This walk-through follows a nanobody (VHH) against flagellar protein FliT from Gammaproteobacteria. Residues are numbered sequentially along each chain, not by an antibody scheme.

Target sequence: MQLAKKAELCQKLREKIDLLLESESYDIELVVALNDQLGQLLVQAVDPSEDVEQHALFLQQNLDWLKVSMAKLSKEKDAVAVSMLQVQKGRRAKHSYTQHN

Starting binder sequence: QVQLVESGGGLVQAGDSLRLSCAASGRTGFSFAMGWFRQALGKEREFVAVIIRLDGTTYYTDSVKGRFTISRDNAKNTVYLQMNSLKPEDTAVYYCARQTLYTDDDGTSPEDYDYWGQGTQVTVSS

The predicted pose of the binder on its target:
């Protein structure tokens, strides 16, 4: 998938998750499914012809969003917080960071 | 991998009711939309009804509004189509479909769906 289309889809996924998380009683399974698709898009291999800087900005935007979103979730965790943490860990490993337990 | 199996079709008379069921077999992911399409002999497959998981919104093609009701049971991973006041024009093969990847569409286009059932025949005689 081309970077521009992937970025647009990831933005739509983030917007839907944000809207759902504003509710006091949100559909956890739906949020996890949206986040799983976001994670799949973030771990896709980089096309060698794509602009490396644009790809790095795309990834940073989504990782920053994950960090903010996890900070908003309550300390009494649900499947959403665990799902977001798994996506963050997977993408950090692809950026040459060592993954810790 | 995933198979969708329709049931509940058959031969009925005009004015009768039928309830179609669509069950998934195998490991199914989350469905963002579940829909019914139909194809009459010599015609293209057409949209009938959809239920959207995001907000529970339902859409129906105009010719079935008020007569057909789509519903879902997420625990059983099953979608239903209650068809009341059936007409000969409703005669078709009915297909269920599932969208397992989110799109920003309304679920009325066949291109939005990545899994399809084999179809069940509904025949309405006058």
């Amino acid at each position: 998938m081309q970077l521009a289309k992937k970025a647009e889809l990831c933005q739509k996924l983030r917007e839907k998750i944000d809207l759902l998380l504003e509710s006091e009683s949100y559909d956890i399974e739906l949020v996890v499914a949206l986040n799983d698709q976001l994670g799949q898009l973030l771990v896709q291999a980089v096309d060698p012809s794509e602009d490396v800087e644009q790809h790095a900005l795309f990834l940073q935007q989504n990782l920053d969003w994950l960090k903010v979103s996890m900070a908003k979730l309550s300390k009494e965790k649900d499947a959403v917080a665990v799902s977001m943490l798994q996506v963050q860990k997977g993408r950090r490993a692809k950026h040459s960071y060592t993954q810790h337990n | 991998q995933v198979q969708l199996v329709e049931s509940g079709g058959g031969l009925v008379q005009a004015g009768d009711s039928l309830r179609l069921s669509c069950a998934a077999s195998g490991r199914t992911g989350f469905s963002f939309a579940m829909g019914w399409f139909r194809q009459a002999l010599g015609k293209e497959r057409e949209f009938v009804a959809v239920i959207i998981r995001l907000d529970g919104t339902t859409y129906y093609t105009d010719s079935v509004k008020g007569r057909f009701t789509i519903s879902r049971d997420n625990a059983k991973n099953t979608v239903y189509l209650q068809m009341n006041s059936l007409k000969p024009e409703d005669t078709a093969v009915y297909y269920c479909a599932r969208q397992t990847l989110y799109t920003d569409d309304d679920g009325t286009s066949p291109e939005d769906y990545d899994y399809w059932g084999q179809g069940t025949q509904v025949t309405v005689s006058s």

Every structure and every effect on binding described here was computed; none was measured in an experiment.

Under F30Y and F32V, two mutations in CDR1, binding to the target was predicted to be much worse than in the reference, meaning the best design so far and here the starting one. A mutant took over as the reference only when it was predicted to be better. In the reference, the binder's Phe30 lay against the target's Glu29, Leu30 and Ala33, and its Phe32 against Leu30, Ala33 and Leu34. The mutant's side chains could not be placed reliably, so their new contacts are unknown. A likely reason is that Tyr30 brought a polar hydroxyl to a greasy patch while Val32 gave up an aromatic ring, but the pair cannot be separated here.

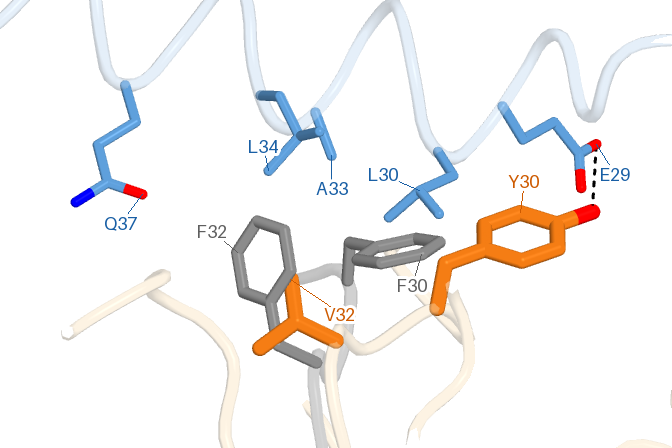
F30Y and F32V in CDR1, with the old side chains in gray, the new ones in orange and the target's Glu29, Leu30, Ala33, Leu34 and Gln37 in blue. These views use one predicted model apiece and draw its polar contacts as dashes; the text counts only contacts that most of the models share.

As for R53K in CDR2 with Y102D in CDR3, this mutant was predicted to bind the target much more loosely. The reference's Arg53 formed salt bridges with the target's Asp27 and Glu29. Its Tyr102 packed on Leu13, Lys16 and Leu34, while the backbone at position 102 hydrogen-bonded to Gln37. No trustworthy placement emerged for either new residue. Lysine keeps the positive charge, so the more obvious loss was probably the large aromatic ring at 102, which a small, charged aspartate cannot replace. Even so, the two effects were not isolated.

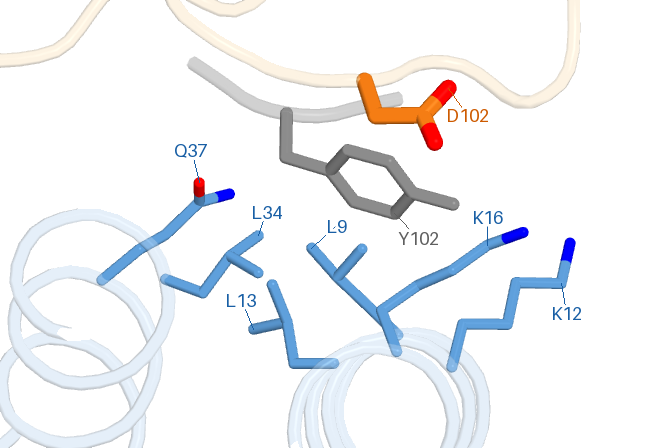
Y102D laid onto the earlier design's pose, near the target's Leu9, Lys12, Leu13, Lys16, Leu34 and Gln37.

Carrying G29V, a CDR1 mutation, the binder was expected to attach to the target about as firmly as the reference, which therefore stayed in place. Neither Gly29 nor Val29 made a steady contact with the target. Valine is bulkier and more hydrophobic than glycine, but with no target surface within reach, that extra bulk probably had nothing to work on. Being next to an important residue in the sequence, as position 29 is to Phe30, does not by itself put a side chain in the interface.

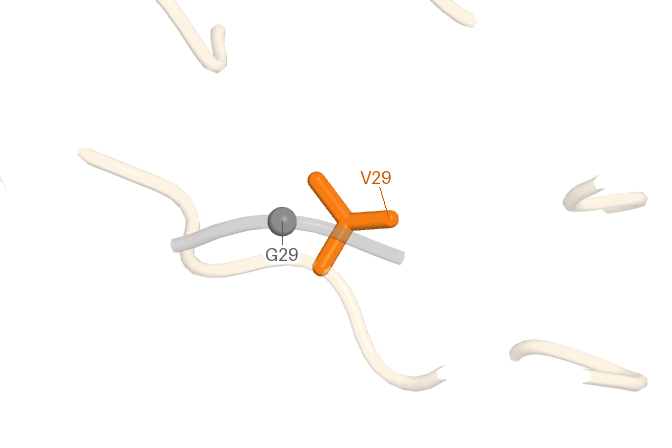
G29V in CDR1, with no target residue close enough to be drawn.

Against the reference, R53Y together with Y102T was predicted to leave the binder a much poorer one. The contacts at stake were again Arg53's salt bridges to the target's Asp27 and Glu29, and Tyr102's packing on Leu13, Lys16 and Leu34. The model could not settle where Tyr53 or Thr102 would sit. Tyrosine has no positive charge to offer two acidic residues, and threonine is far smaller than tyrosine, so both changes plausibly hurt. How much each contributed remains open.

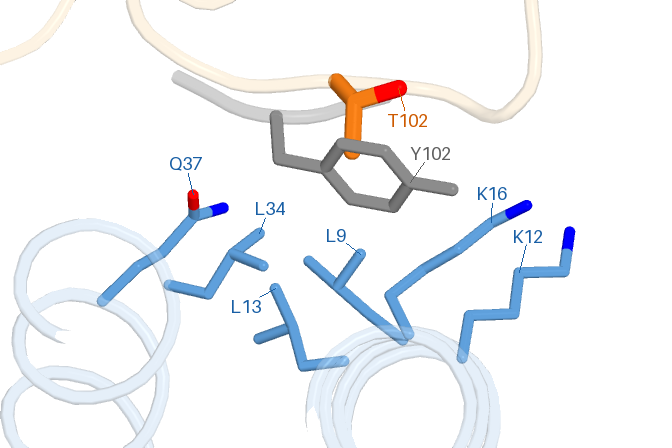
Y102T laid onto the earlier design's pose, near the target's Leu9, Lys12, Leu13, Lys16, Leu34 and Gln37.

Grafting F32Y in CDR1 and Q99A in CDR3 onto the reference was predicted to loosen its grip on the target. Phe32 had rested on the target's Leu30, Ala33 and Leu34, whereas Gln99 had made no steady contact with the target. Neither replacement was positioned with confidence. One possibility is that the added hydroxyl of Tyr32 suited this hydrophobic patch poorly, but the glutamine-to-alanine change came along with it, so the blame cannot be assigned.

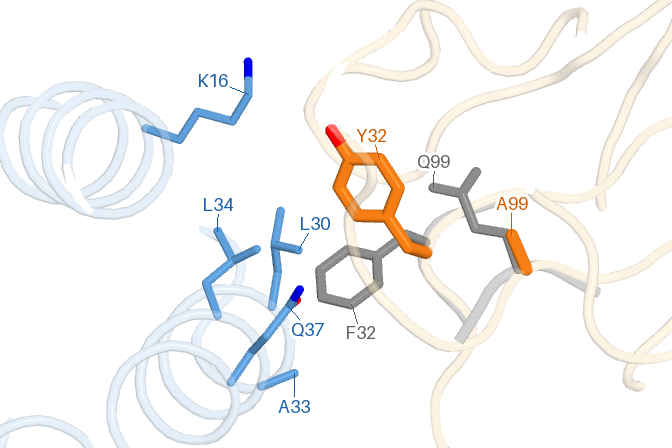
F32Y and Q99A, with the target's Lys16, Leu30, Ala33, Leu34 and Gln37.

Under F30L, a single CDR1 mutation, binding to the target was predicted to be worse. Here the effect belongs to position 30 alone. The reference's Phe30 covered the target's Glu29, Leu30 and Ala33; where Leu30 of the binder would go was not clear from the model. Leucine is hydrophobic too, so greasiness alone was apparently not enough. The likely shortfall was the broad, flat aromatic ring, which leucine lacks.

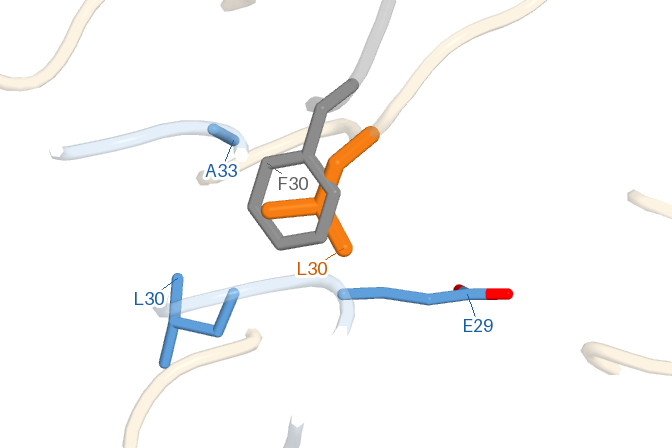
F30L in CDR1, with the target's Glu29, Leu30 and Ala33.

As for F30Y with Y102Q, this mutant was predicted to hold the target much more loosely. It changed both the CDR1 aromatic that packed on the target's Glu29, Leu30 and Ala33 and the CDR3 aromatic that packed on Leu13, Lys16 and Leu34. The new side chains had no dependable position. Tyr30 keeps a ring but Gln102 does not, so the loss of aromatic surface at 102 may have weighed heavily. That remains an inference, since the mutations were made together.

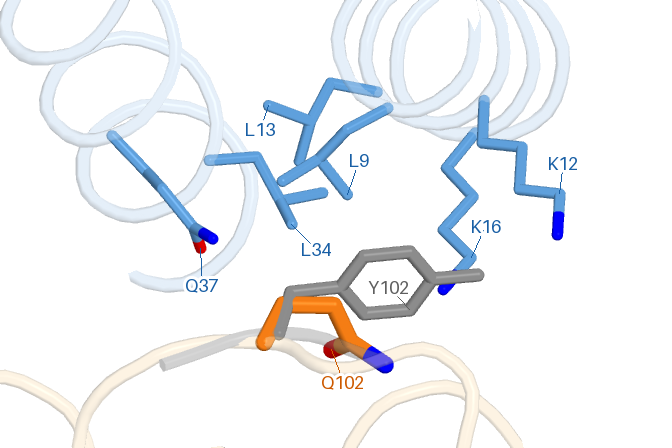
Y102Q in CDR3, with the target's Leu9, Lys12, Leu13, Lys16, Leu34 and Gln37.

Carrying F30N, the binder was expected to attach to the target much less firmly. Asparagine took the place of the phenylalanine that had packed against the target's Glu29, Leu30 and Ala33, and its own contacts could not be determined. It is both smaller than phenylalanine and polar, a poor match for Leu30 and Ala33. The predicted drop was larger than with leucine at the same position, which fits the idea that hydrophobic character matters here as well as the ring.

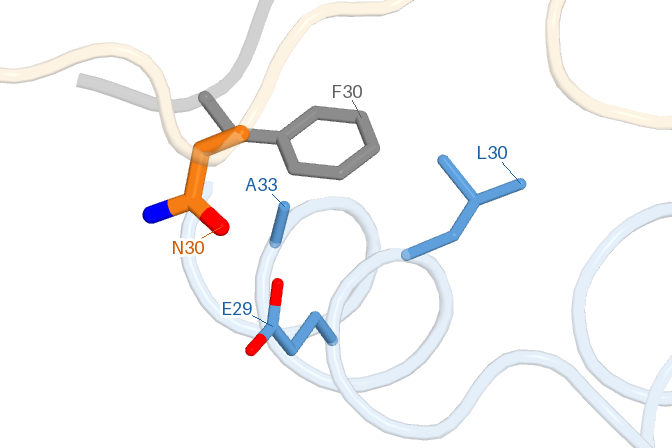
F30N in CDR1, with the target's Glu29, Leu30 and Ala33.

Against the reference, F30P was predicted to leave the binder a poorer one. Proline replaced the same phenylalanine, and once more the model offered no reliable view of what the new residue touched on the target. Proline is nonpolar, but it is compact and has no aromatic ring, so it probably could not cover Glu29, Leu30 and Ala33 as phenylalanine did. It also restricts the backbone, which may have disturbed the CDR1 loop.

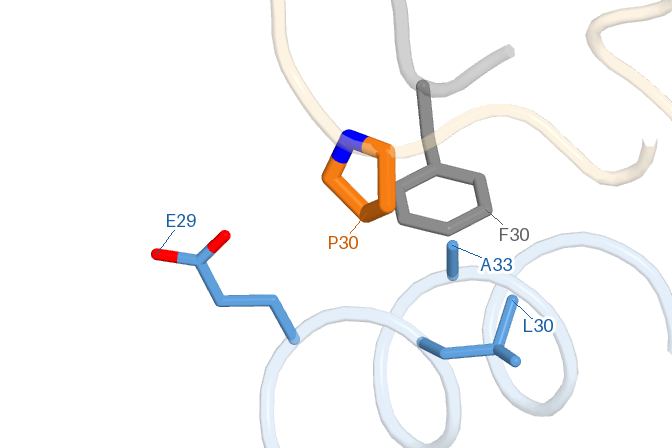
F30P in CDR1, with the target's Glu29, Leu30 and Ala33.

Grafting R53F onto the reference was predicted to loosen its grip on the target greatly. This mutation tested CDR2 position 53 by itself. Arg53 had bridged to Asp27, in a loop of the target, and to Glu29, at the start of its helical surface; Phe53 was not placed with any certainty. Phenylalanine is large but uncharged, so it could not have replaced those salt bridges. The size of the predicted loss suggests that the positive charge was worth a good deal.

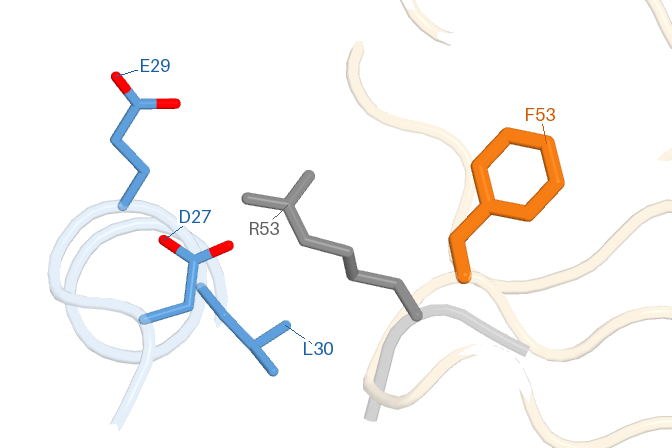
R53F in CDR2, with the target's Asp27, Glu29 and Leu30.

Under F32L and R53K, binding to the target was predicted to be much worse. Phe32 had packed on the target's Leu30, Ala33 and Leu34, and Arg53 had paired with Asp27 and Glu29. Confident positions were lacking for both replacements. On paper each swap was conservative: leucine is still hydrophobic and lysine still positive. The missing ring at 32 is one plausible cause, but a cost from exchanging arginine for lysine cannot be excluded.

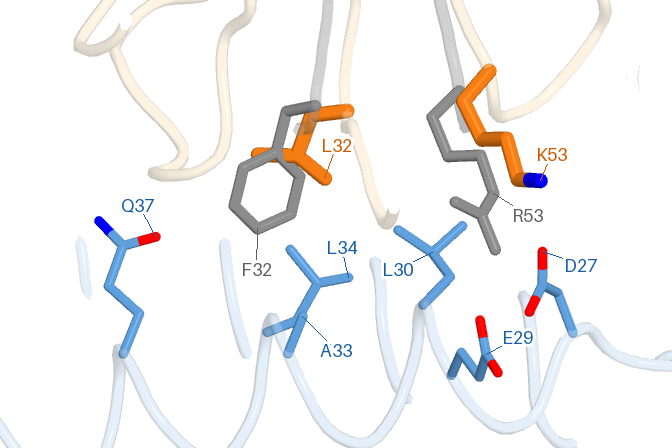
F32L and R53K, with the target's Asp27, Glu29, Leu30, Ala33, Leu34 and Gln37.

As for M34D in CDR1 with Y102W in CDR3, this mutant was predicted to bind the target more tightly, and it became the new reference. Trp102 kept the packing on the target's Leu13, Lys16 and Leu34, added Leu9 and Lys12, and preserved the backbone hydrogen bond to Gln37. Leu101 lost its packing on Gln37. Tryptophan's larger aromatic surface probably accounts for the wider contact. Position 34 touched the target neither before nor after, so any contribution from Asp34 is unexplained.

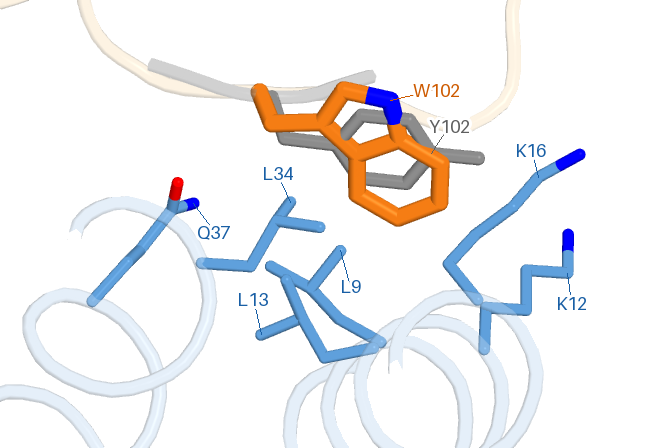
Y102W in CDR3, with the target's Leu9, Lys12, Leu13, Lys16, Leu34 and Gln37.

Carrying W102Y, the binder was expected to attach to the target less firmly than the new reference. This mutation returned position 102 to tyrosine while keeping Asp34, so it isolated the tryptophan. Tyr102 still packed on the target's Leu13 and Leu34, and its backbone still hydrogen-bonded to Gln37, but the contacts with Leu9, Lys12 and Lys16 disappeared. The smaller ring system presumably covered less of the helical surface. Tryptophan was therefore favored over tyrosine in this background.

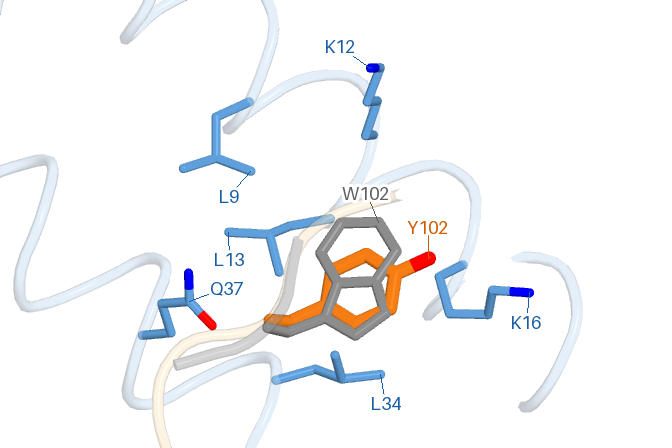
W102Y in CDR3, with the target's Leu9, Lys12, Leu13, Lys16, Leu34 and Gln37.

Against the reference, R53L with L54I, neighbors in CDR2, was predicted to leave the binder a much poorer one. Arg53 had formed salt bridges with the target's Asp27 and Glu29, and Leu54 now packed on Lys16, Leu20 and Leu30. Neither new side chain could be located confidently. Isoleucine is close to leucine in size and character, whereas leucine at 53 removes a positive charge facing two acids. The latter looks the likelier cause, though the pair was not split.

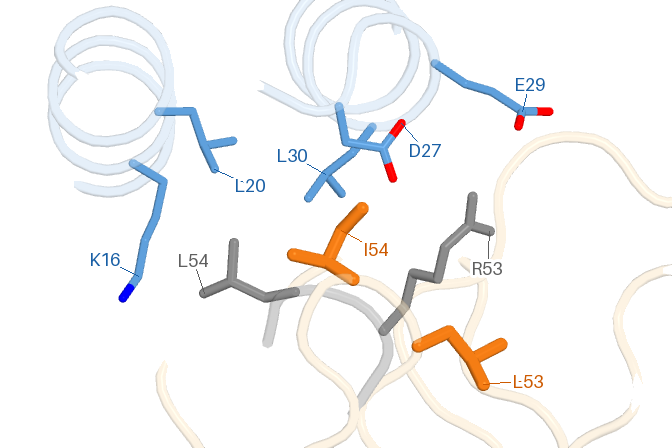
R53L and L54I laid onto the earlier design's pose, near the target's Lys16, Leu20, Asp27, Glu29 and Leu30.

Grafting W102N onto the reference was predicted to weaken its grip on the target severely. Trp102 had spread over the target's Leu9, Lys12, Leu13, Lys16 and Leu34; what Asn102 would contact remained unresolved. Asparagine is small and polar, and it has no aromatic ring with which to cover that patch. Because this was a single mutation, the predicted loss can be attributed to position 102 itself.

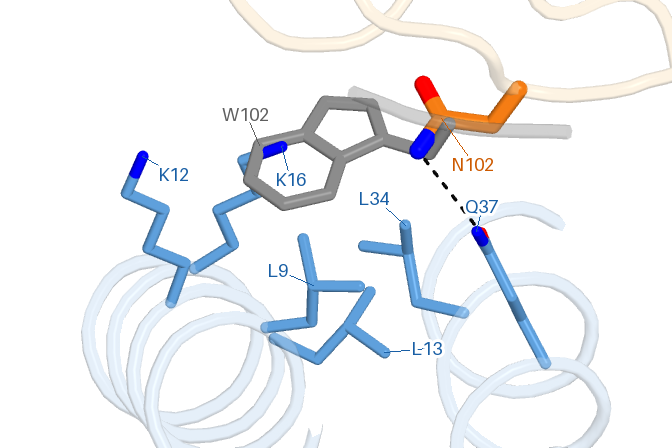
W102N in CDR3, with the target's Leu9, Lys12, Leu13, Lys16, Leu34 and Gln37.

Under F32Y and T103N, binding to the target was predicted to be essentially unaffected, and the reference was retained. Tyr32 kept the packing on the target's Leu30, Ala33 and Leu34, and its side chain gained hydrogen bonds to the backbone of Ala33 and Leu34. Asn103 made only a glancing contact with Leu9, where Thr103 had made none. The new hydrogen bonds perhaps offset the cost of placing a hydroxyl in a hydrophobic patch. A new contact need not bring a net gain.

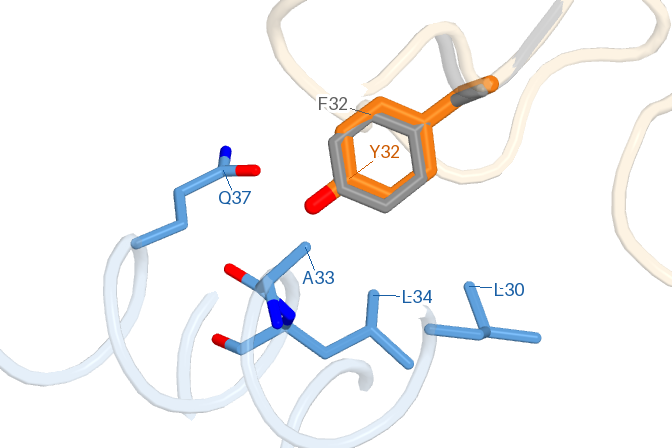
F32Y in CDR1, with the target's Leu30, Ala33, Leu34 and Gln37.

As for F32A, this single mutation was predicted to make the binder hold the target much more loosely. The reference's Phe32 filled space against the target's Leu30, Ala33 and Leu34, and no convincing arrangement was found for Ala32. Alanine is hydrophobic, but it is little more than a stub, so it probably left much of that patch uncovered. Together with the preceding mutant, this points to the value of a large ring at position 32.

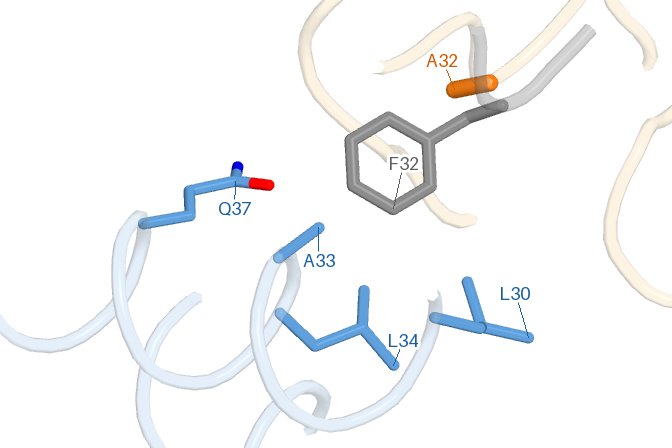
F32A in CDR1, with the target's Leu30, Ala33, Leu34 and Gln37.

Carrying L54A, a CDR2 mutation, the binder was expected to attach to the target more firmly, and this mutant became the reference. The contacts do not explain why. Leu54 had packed on the target's Lys16, Leu20 and Leu30, while Ala54 merely grazed Leu30, and Arg53 lost its salt bridge with Asp27. On contacts alone, one would have guessed the opposite. Perhaps the smaller side chain relieved crowding, but nothing in the model's contacts shows that directly.

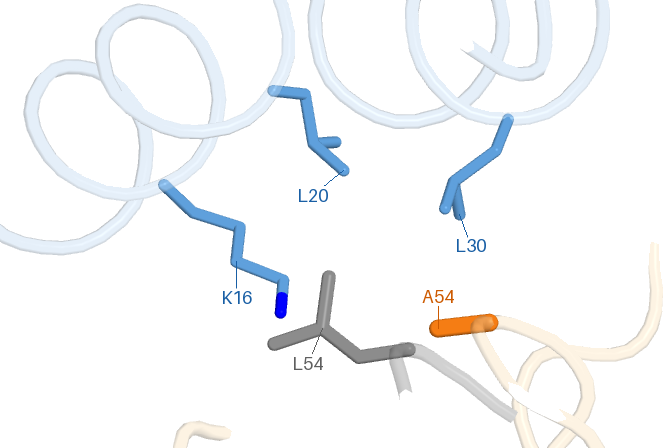
L54A in CDR2, with the target's Lys16, Leu20 and Leu30.

Against the reference, D55F in CDR2 with L101Y in CDR3 was predicted to leave the binder a better one, and the pair was carried forward. Asp55 had made no steady contact with the target, but Phe55 packed on Leu20. Leu101 had only brushed Gln37, but Tyr101 packed on both Leu9 and Gln37. Arg53 also regained its salt bridge with Asp27 and packed on Leu30. Two larger aromatic side chains probably covered more of the target, though their separate shares are unknown.

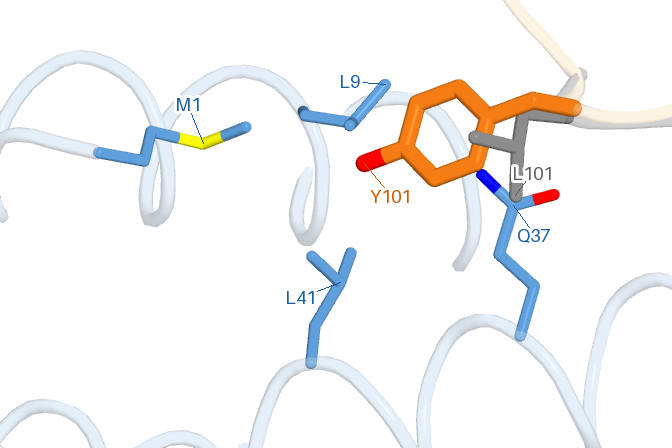
L101Y in CDR3, with the target's Met1, Leu9, Gln37 and Leu41.

That mutant was the overall best, predicted to bind far better than the starting design. It carried M34D, L54A, D55F, L101Y and Y102W, and its modelled interface deserves only moderate confidence.

Final binder sequence: QVQLVESGGGLVQAGDSLRLSCAASGRTGFSFADGWFRQALGKEREFVAVIIRAFGTTYYTDSVKGRFTISRDNAKNTVYLQMNSLKPEDTAVYYCARQTYWTDDDGTSPEDYDYWGQGTQVTVSS

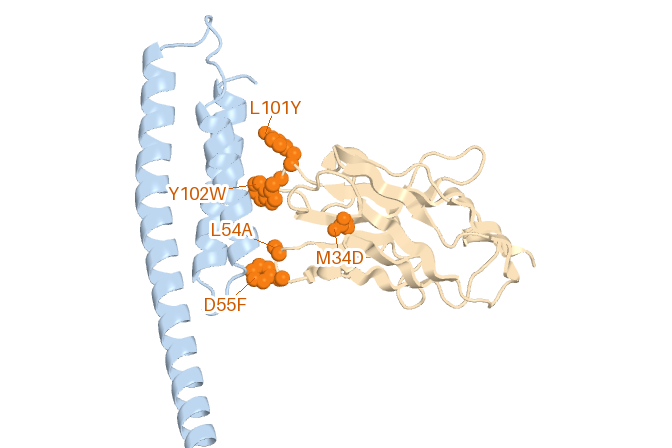
The whole final complex, with the target in pale blue, the binder in pale orange and the side chains that differ from the start as orange spheres.

What the predictions favor against this target is a set of broad aromatic side chains on its helical surface, anchored by a positive charge at its acidic edge. At binder position 30, phenylalanine suited the target's Glu29, Leu30 and Ala33; leucine, proline and especially asparagine were predicted to be worse, and tyrosine was tried only alongside other changes. At position 32, a large ring was favored against Leu30, Ala33 and Leu34. Alanine fared badly, while tyrosine matched phenylalanine in one pairing and accompanied a loss in another.

Position 102 was best served by tryptophan, which reached Leu9, Lys12, Leu13, Lys16 and Leu34. Tyrosine was weaker, and asparagine much weaker; aspartate, threonine and glutamine appeared only in losing pairs. Position 53 favored arginine, facing Asp27 and Glu29. Phenylalanine alone was predicted to cost a great deal there, and lysine was never tested by itself, so it should not be assumed equivalent.

Position 54 favored a small alanine over leucine, for reasons the contacts leave open. Phenylalanine at 55 and tyrosine at 101 look promising for reaching Leu20, Leu9 and Gln37, but they were judged only as a pair. The value of Asp34 is likewise unproven, and Asp104, which lay against Lys12, was never varied. The predictions therefore advise against shrinking the aromatics at 30, 32 and 102, or giving up the positive charge at 53.